User: A histidine on a short helix marks this site on the PDZ domain of mouse GIPC1. The binder is an antibody Fv, with each chain numbered sequentially.

Target: EVEVFKSEEALGLTITDNGAGYAFIKRIKEGSVIDHIQLISVGDMIEAINGQSLLGCRHYEVARLLKELPRGRTFTLKLTE

Starting binder: VH: EVQLVESGGGLVQPKGSLKLSCAASGFTFSNNSMNWVRQAPGKGLEWVARISNKANNLVTYYADSVKDRFTISRDDSQSMLYLQMNNLKTEDTAMYYCVRFSRPYWGQGTSVTVSS VL: DIQMTQSPASLSASVGETVTITCRASGNAGYRVAWFQQKQGKSPQLLVYNAKSLADGVPSRFSGSGSGTQYSLKINSLQPEDFGSYYCQHDGTGTTTFGGGTKLEIK

Co-folded model of the target and the binder:
């Protein structure tokens, strides 16, 4: 698990899925909130947000959950390479 | 396994030039921003340059100490990172590391000595 | 670029002691501060990211703190394997800076 402080409304992630399992990170915008975290990489699967499993969620559902996270607070991501 | 193998170091006179290479394997090189970091003998770490990945348009960044003298580049088809060093100074003497900061991995380094 | 002024440059301490290493940033570094450990002859290893968060596998005796321009790495109950050099790092937009380093020697 990786801790992320949501200092800005946008995290800098582009996520997608292939219709199976978990959504995964397609792109990380340089200079973004996510870009400075040395434990997160393009290609990582997003398994959970704050301990809540995302199995079976489409990428647009995951994006909505990330957008709804409150600014100015820390959340956790469970990632798999 | 992830590997970063630097080469091209050596002894060079001031105002000379040298090109360092780094061969990457064990990960998708084109997805990663890549960096050079140097460490002078008995001294601390100094970041030198970064080149972003292809998705971020291969933008380059340099430390002020090397700006206009060093050029970072990459060849994603061969998984190679380069550092062209021109107008070398004695202050550039250091071990030069090829570094991926995302899930960090540091190479073993290649030594550059700039001396008359 | 934000410069990181690290102190002390060297430190001697006994096993079991608590030590603190500090970095002062030349401007607001926010959460974009990391700490690395470098043992002699080895590559640096990430200890702390986001100023305060421990990397996976790092013992809980390590802790990071700070905000704005003042940051600290604290090592409680120092162990023999903790000797080496420590560096703070600020990750700016595109650029990176390291502190000058602290060489930690165990008495």
């Amino acid at each position: 698990e990786v801790e992320v402080f949501k200092s800005e409304e946008a995290l800098g992630l582009t996520i997608t899925d292939n219709g199976a399992g978990y959504a995964f990170i397609k792109r990380i915008k340089e200079g973004s909130v996510i870009d400075h975290i040395q434990l997160i990489s393009v290609g990582d699967m997003i398994e959970a947000i704050n301990g809540q499993s995302l199995l079976g969620c489409r990428h647009y559902e995951v994006a909505r959950l990330l957008k709804e996270l409150p600014r100015g607070r820390t959340f956790t991501l469970k990632l798999t390479e | 396994e992830v590997q970063l193998v630097e080469s091209g170091g050596g002894l060079v006179q001031p105002k000379g030039s040298l090109k360092l290479s780094c061969a990457a394997s064990g990960f998708t090189f084109s997805n990663n921003s890549m960096n050079w970091v140097r460490q002078a003998p008995g001294k601390g770490l100094e970041w030198v340059a970064r080149i972003s990945n292809k998705a971020n348009n291969l933008v380059t960044y340099y430390a002020d100490s090397v700006k206009d003298r060093f050029t970072i580049s990459r060849d994603d088809s061969q998984s190679m990172l380069y550092l062209q060093m021109n107008n070398l100074k004695t202050e550039d003497t250091a071990m030069y590391y090829c570094v991926r900061f995302s899930r960090p991995y540091w190479g073993q380094g290649t030594s550059v000595t700039v001396s008359s | 670029d934000i410069q990181m002024t690290q102190s002390p440059a060297s430190l001697s301490a006994s096993v079991g002691e608590t030590v603190t290493i500090t970095c002062r940033a030349s401007g607001n570094a926010g959460y974009r501060v990391a700490w690395f450990q470098q043992k002699q002859g080895k590559s640096p290893q990430l200890l702390v990211y986001n100023a305060k968060s421990l990397a996976d596998g790092v013992p809980s005796r390590f802790s990071g703190s700070g905000s704005g321009t003042q940051y600290s790495l604290k090592i409680n109950s120092l162990q023999p394997e903790d000797f080496g050099s420590y560096y703070c790092q600020h990750d700016g937009t595109g650029t990176t800076t390291f502190g000058g380093g602290t060489k930690l020697e165990i008495k």

What kind of evidence is there?

Expert: All structures and binding effects here are computed, not measured. Each candidate is compared with the template, the best design so far.

User: Is heavy-chain S102L + light-chain S53K expected to enhance or reduce affinity?

Expert: Expected to reduce it. Neither the start nor this CDR-H3 and CDR-L2 variant docks convincingly, so contacts cannot explain why.

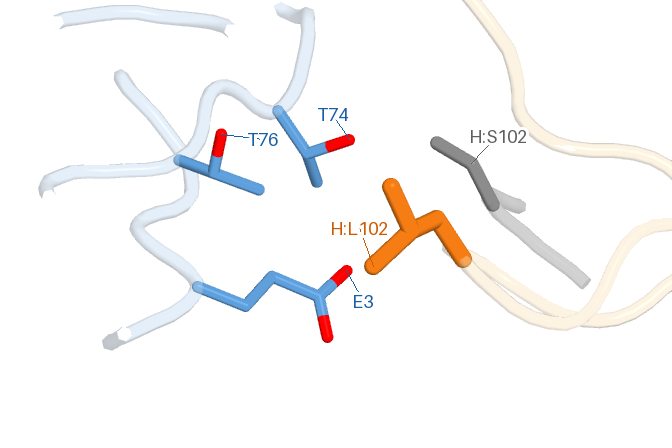
Heavy-chain S102L near target Glu3, Thr74 and Thr76, with the old binder overlaid on the new pose (old side chain gray, new orange, target blue). Each close-up shows one of several predicted models, with close polar atoms joined by dashes; the discussion ignores those that don't recur across predictions.

User: Does heavy-chain F101Y + light-chain A55R bind better?

Expert: Yes, it is predicted to, and it becomes the template. A credible pose emerges: heavy-chain Tyr101 in CDR-H3 hydrogen-bonds to the backbone of target Asp35 and rests against Gln38, while light-chain Arg55 in CDR-L2 lies against target Leu39. The added hydroxyl and longer side chain may both help.

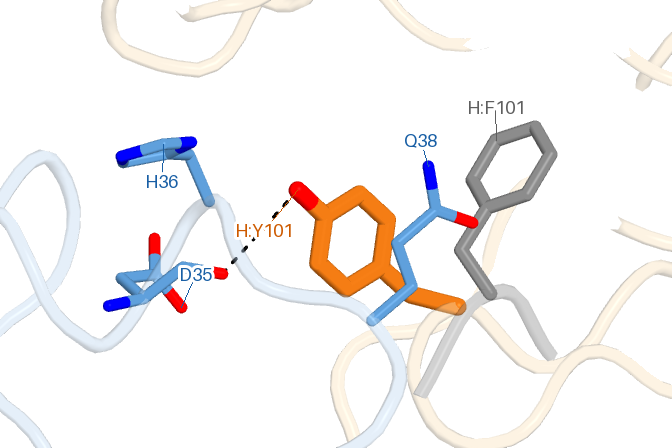
Heavy-chain F101Y with target Asp35, His36 and Gln38.

User: How would light-chain R32E + Y49L fare?

Expert: Likely far worse than the template. Arg32 in CDR-L1 bonds to the backbone of target Gly31 and touches His36. Framework Tyr49 covers target Val2, Ile37 and Leu39 and bonds to the Glu3 backbone. With the charge reversed and the ring gone, no reliable pose remains.

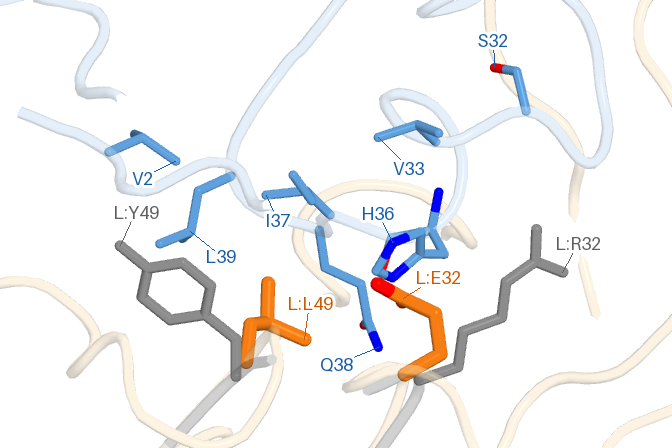
Light-chain Y49L + R32E overlaid on the earlier pose, near target His36, Ile37 and Leu39.

User: Does light-chain R32Y + S53L + D56M show enhanced affinity?

Expert: Yes, greatly enhanced in the prediction, making it the template. The new residues still contact target His36, Glu3 and Glu1, respectively, but give up their predecessors' hydrogen bonds. Bonds also shift elsewhere, with heavy-chain Asn56 gaining one to target Arg27. Nonpolar packing and less negative charge near the glutamates may help, though the credit cannot be divided.

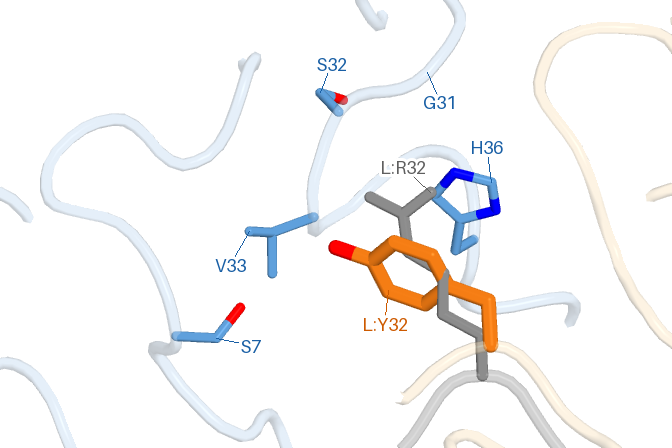
Light-chain R32Y with target Gly31, Val33 and His36.

User: Weaker or stronger with heavy-chain N32Q + R50H?

Expert: Much weaker, by prediction. Gln32 in CDR-H1 turns a glancing contact with target Ser41 into a hydrogen bond, but CDR-H2 loses Arg50's salt bridge to target Asp35. Histidine, shorter and mostly neutral, probably cannot replace it.

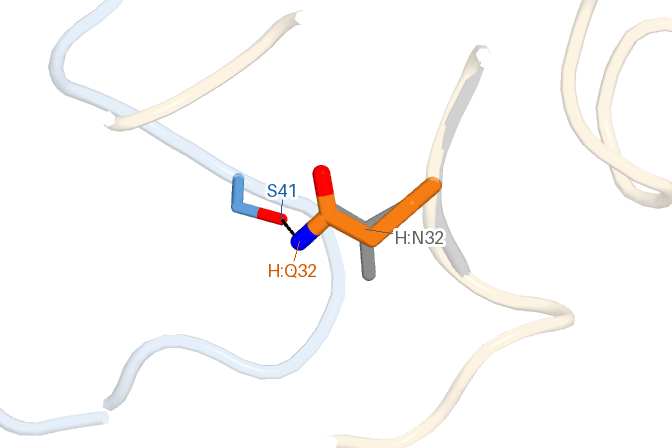
Heavy-chain N32Q with target Ser41.

User: True or false: heavy-chain S102I + light-chain Y32N + Y49F binds less tightly.

Expert: True, far less tightly as modelled, with no dependable pose. The substitutions remove the ring against target His36, the hydroxyl at the Glu3 contact, and a small serine bonded to the Ile40 backbone. Any could matter.

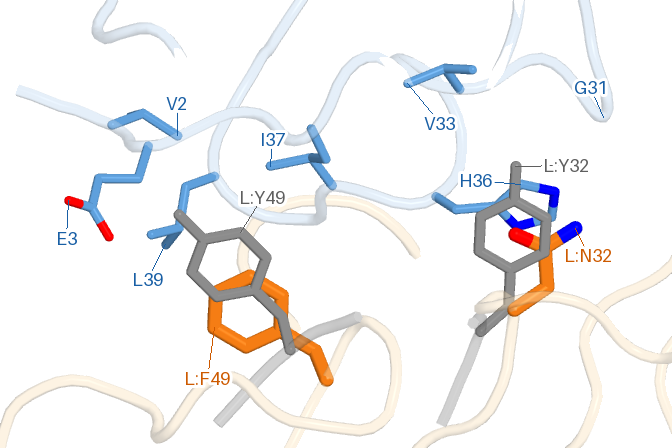
Light-chain Y49F + Y32N near target Glu3, His36 and Leu39.

User: Is light-chain Y49Q + G92F expected to enhance or reduce affinity?

Expert: Expected to reduce it sharply, leaving the pose uncertain. Glutamine lacks Tyr49's broad face for target Ile37 and Leu39, and phenylalanine may crowd CDR-L3 where Gly92 grazes target His36.

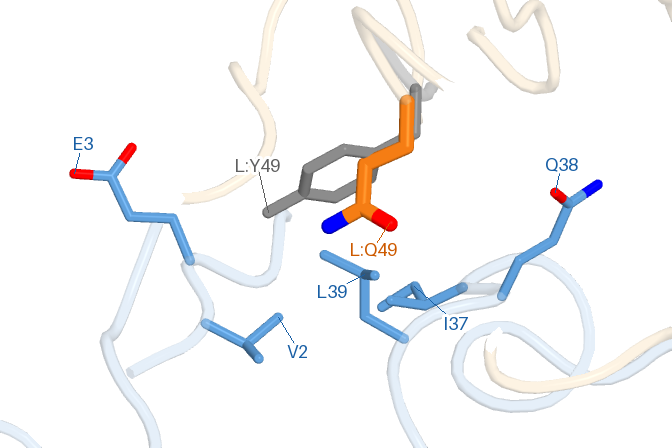
Light-chain Y49Q near target Glu3, Ile37 and Leu39.

User: Does heavy-chain S102N + light-chain A34L bind better?

Expert: No, it is predicted to bind worse. Asn102 keeps serine's contacts with target Ile40 and Ser41, and Leu34 in CDR-L1 meets target Gln38 more fully. However, bonds to the target Val42 and His36 backbones vanish as others form, suggesting that the extra bulk shifts the fit.

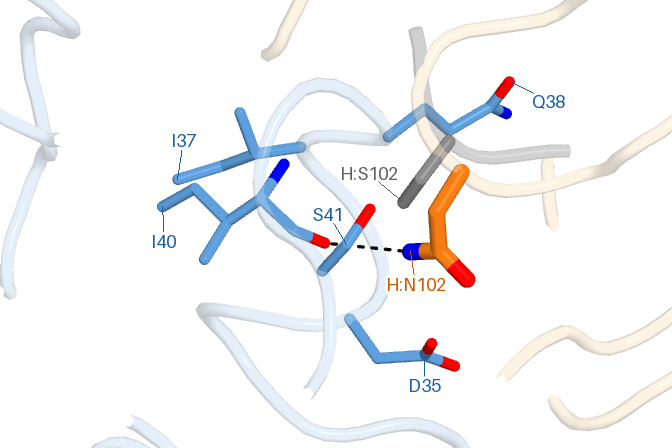
Heavy-chain S102N with target Gln38, Ile40 and Ser41.

User: How would heavy-chain F27P + light-chain Y49Q fare?

Expert: Likely far worse. Gln49 still touches target Ile37 and Leu39, but its backbone partner changes from Glu3 to Gln38, and light-chain Leu46 loses Leu39. Heavy-chain position 27 makes no lasting contact either way, though proline could distort CDR-H1.

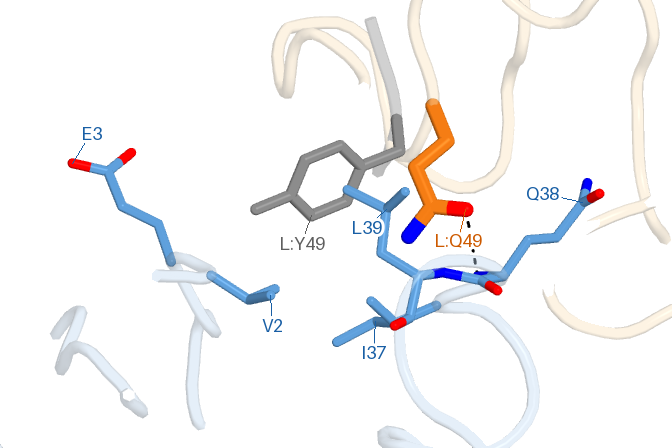
Light-chain Y49Q with target Glu3, Ile37, Gln38 and Leu39.

User: Does heavy-chain A55Y + Y101N show enhanced affinity?

Expert: No, predicted affinity is diminished. Tyr55 in CDR-H2 adds target Val42 to alanine's Arg27 contact, but Asn101 only brushes target Gln38 and loses the Asp35 backbone bond, probably for lack of reach.

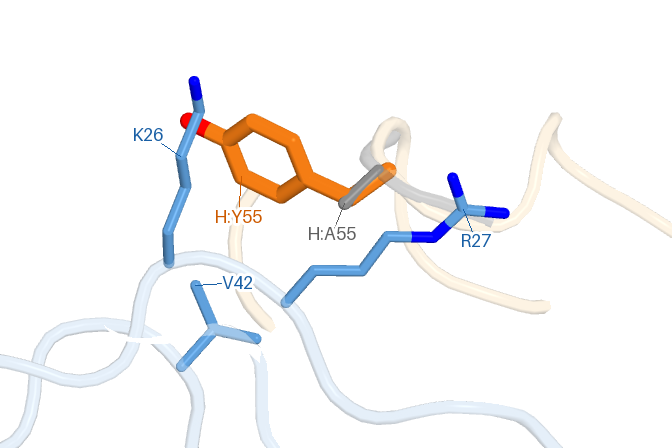
Heavy-chain A55Y with target Lys26, Arg27 and Val42.

User: Weaker or stronger with heavy-chain R50D + light-chain Y49T + R55L?

Expert: Much weaker in the prediction, without a trustworthy pose. Aspartate would put negative charge near target Asp35 in place of a salt bridge, while both light-chain substitutions shorten side chains covering target Leu39.

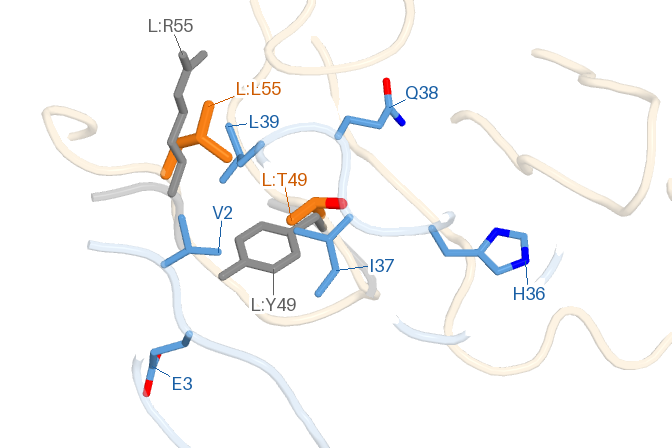
Light-chain Y49T + R55L overlaid on the earlier pose, near target Glu3, Ile37 and Leu39.

User: True or false: light-chain D91G + T93V binds less tightly.

Expert: False; it is predicted to bind more tightly and becomes the template. Gly91 drops aspartate's side-chain bond to target His36 but keeps the backbone bond, and Gly92 gains one. Val93 only skims target Glu30 and Gly31, where threonine sat against Gly31. Removing the aspartate may let CDR-L3 settle around the histidine.

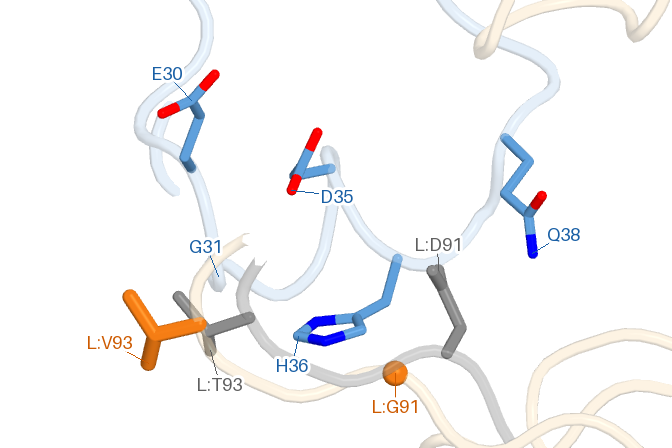
Light-chain D91G + T93V with target Glu30, Gly31 and His36.

User: Is heavy-chain R103I + light-chain G92A expected to enhance or reduce affinity?

Expert: Expected to reduce it greatly. Arg103 in CDR-H3 forms salt bridges with target Asp44 and Glu81 and hydrogen-bonds to Gln38, Leu39 and Ser41. Isoleucine keeps only packing against Leu39, and Ala92 loses the His36 bond. New contacts from heavy-chain Ser102 apparently cannot compensate.

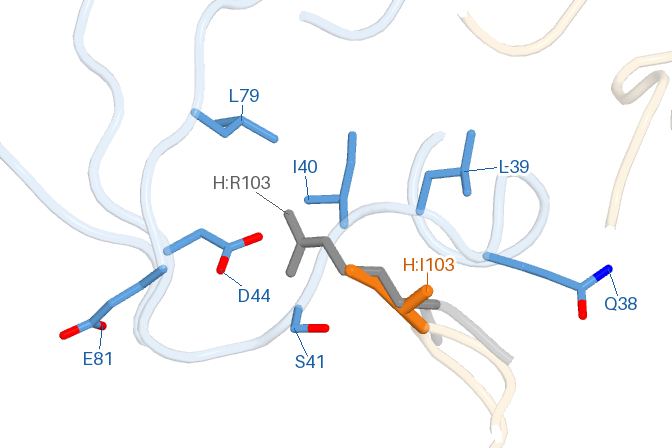
Heavy-chain R103I with target Leu39, Ser41, Asp44 and Glu81.

User: Does light-chain G30N + T96L bind better?

Expert: No, about the same by prediction, so the template stays. Neither position, in CDR-L1 or CDR-L3, holds a target contact before or after. Light-chain Tyr31 slips off target Phe5 and Ser7 at no evident cost.

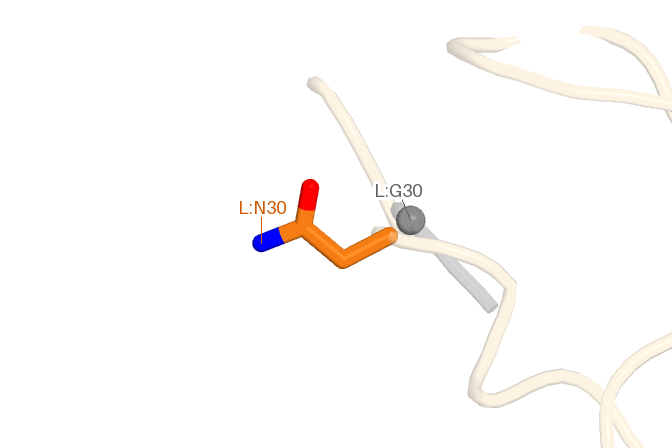
Light-chain G30N, with no target residue close enough to draw.

User: How would light-chain Y32R + R55A fare?

Expert: Likely far worse. Arg32 trades tyrosine's packing on target Val33 for a salt bridge to Glu8 and bonds to Gly31 and His36. Ala55 loses target Leu39, and light-chain Met56 leaves target Glu1. The added polar contacts seem not to repay the lost packing.

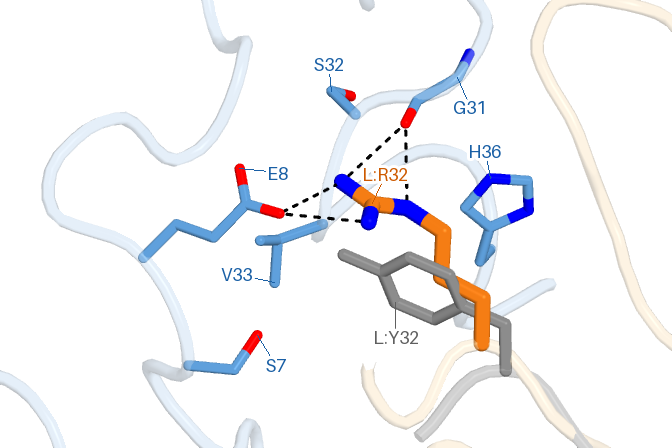
Light-chain Y32R with target Glu8, Gly31, Val33 and His36.

User: Does heavy-chain Y101F + light-chain V93G show enhanced affinity?

Expert: No, predicted affinity is greatly diminished. Lacking the hydroxyl, Phe101 loses target Asp35 and scarcely reaches Gln38. Gly93 drifts from target Glu30 and Gly31 toward His36, and light-chain Gly92 loses its bond there, perhaps because the loop loosens.

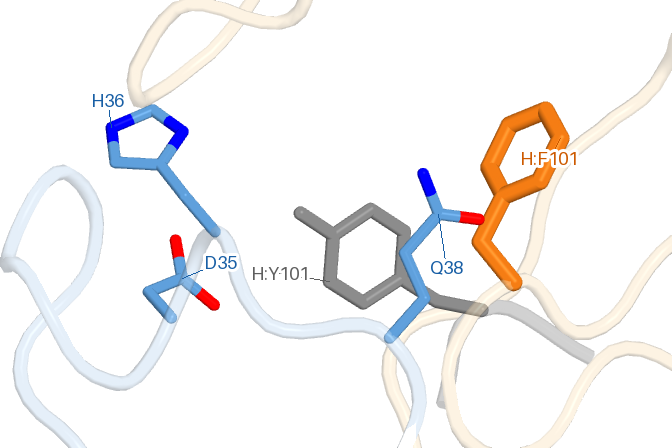
Heavy-chain Y101F with target Asp35, His36 and Gln38.

User: Which design is best overall?

Expert: The one carrying heavy-chain F101Y and light-chain R32Y + S53L + A55R + D56M + D91G + T93V, predicted to bind far better than the start.

Its sequence: VH: EVQLVESGGGLVQPKGSLKLSCAASGFTFSNNSMNWVRQAPGKGLEWVARISNKANNLVTYYADSVKDRFTISRDDSQSMLYLQMNNLKTEDTAMYYCVRYSRPYWGQGTSVTVSS VL: DIQMTQSPASLSASVGETVTITCRASGNAGYYVAWFQQKQGKSPQLLVYNAKLLRMGVPSRFSGSGSGTQYSLKINSLQPEDFGSYYCQHGGVGTTTFGGGTKLEIK

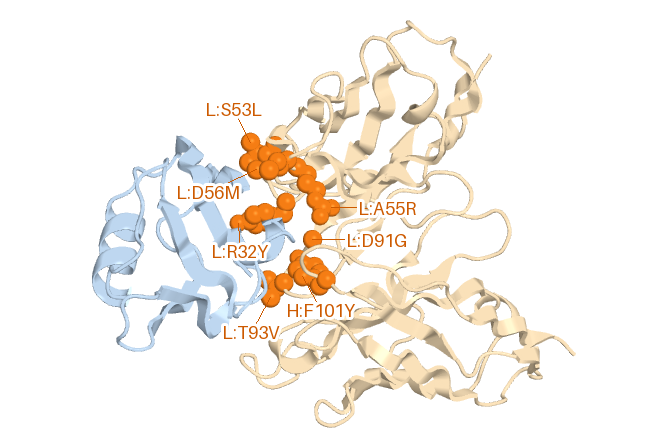
The final complex, with the target pale blue, the binder pale orange and side chains differing from the start as orange spheres.

User: What does this target want from a binder?

Expert: The predictions favor arginines facing its acidic residues: heavy-chain Arg50 for target Glu30 and Asp35, and heavy-chain Arg103 for target Asp44 and Glu81. Between them, they favor heavy-chain Tyr101 reaching the target Asp35 backbone and a small serine at heavy-chain 102.

On the light chain, they favor Tyr49 and the long Arg55 over target Leu39, nonpolar Leu53 and Met56 beside target Glu3 and Glu1, and Tyr32 with glycines at 91 and 92 around target His36.

Because substitutions come in groups, each preference is an inference. The predictions argue against replacing those tyrosines or arginines, enlarging heavy-chain 102 or light-chain 92, and trading away packing merely to add hydrogen bonds.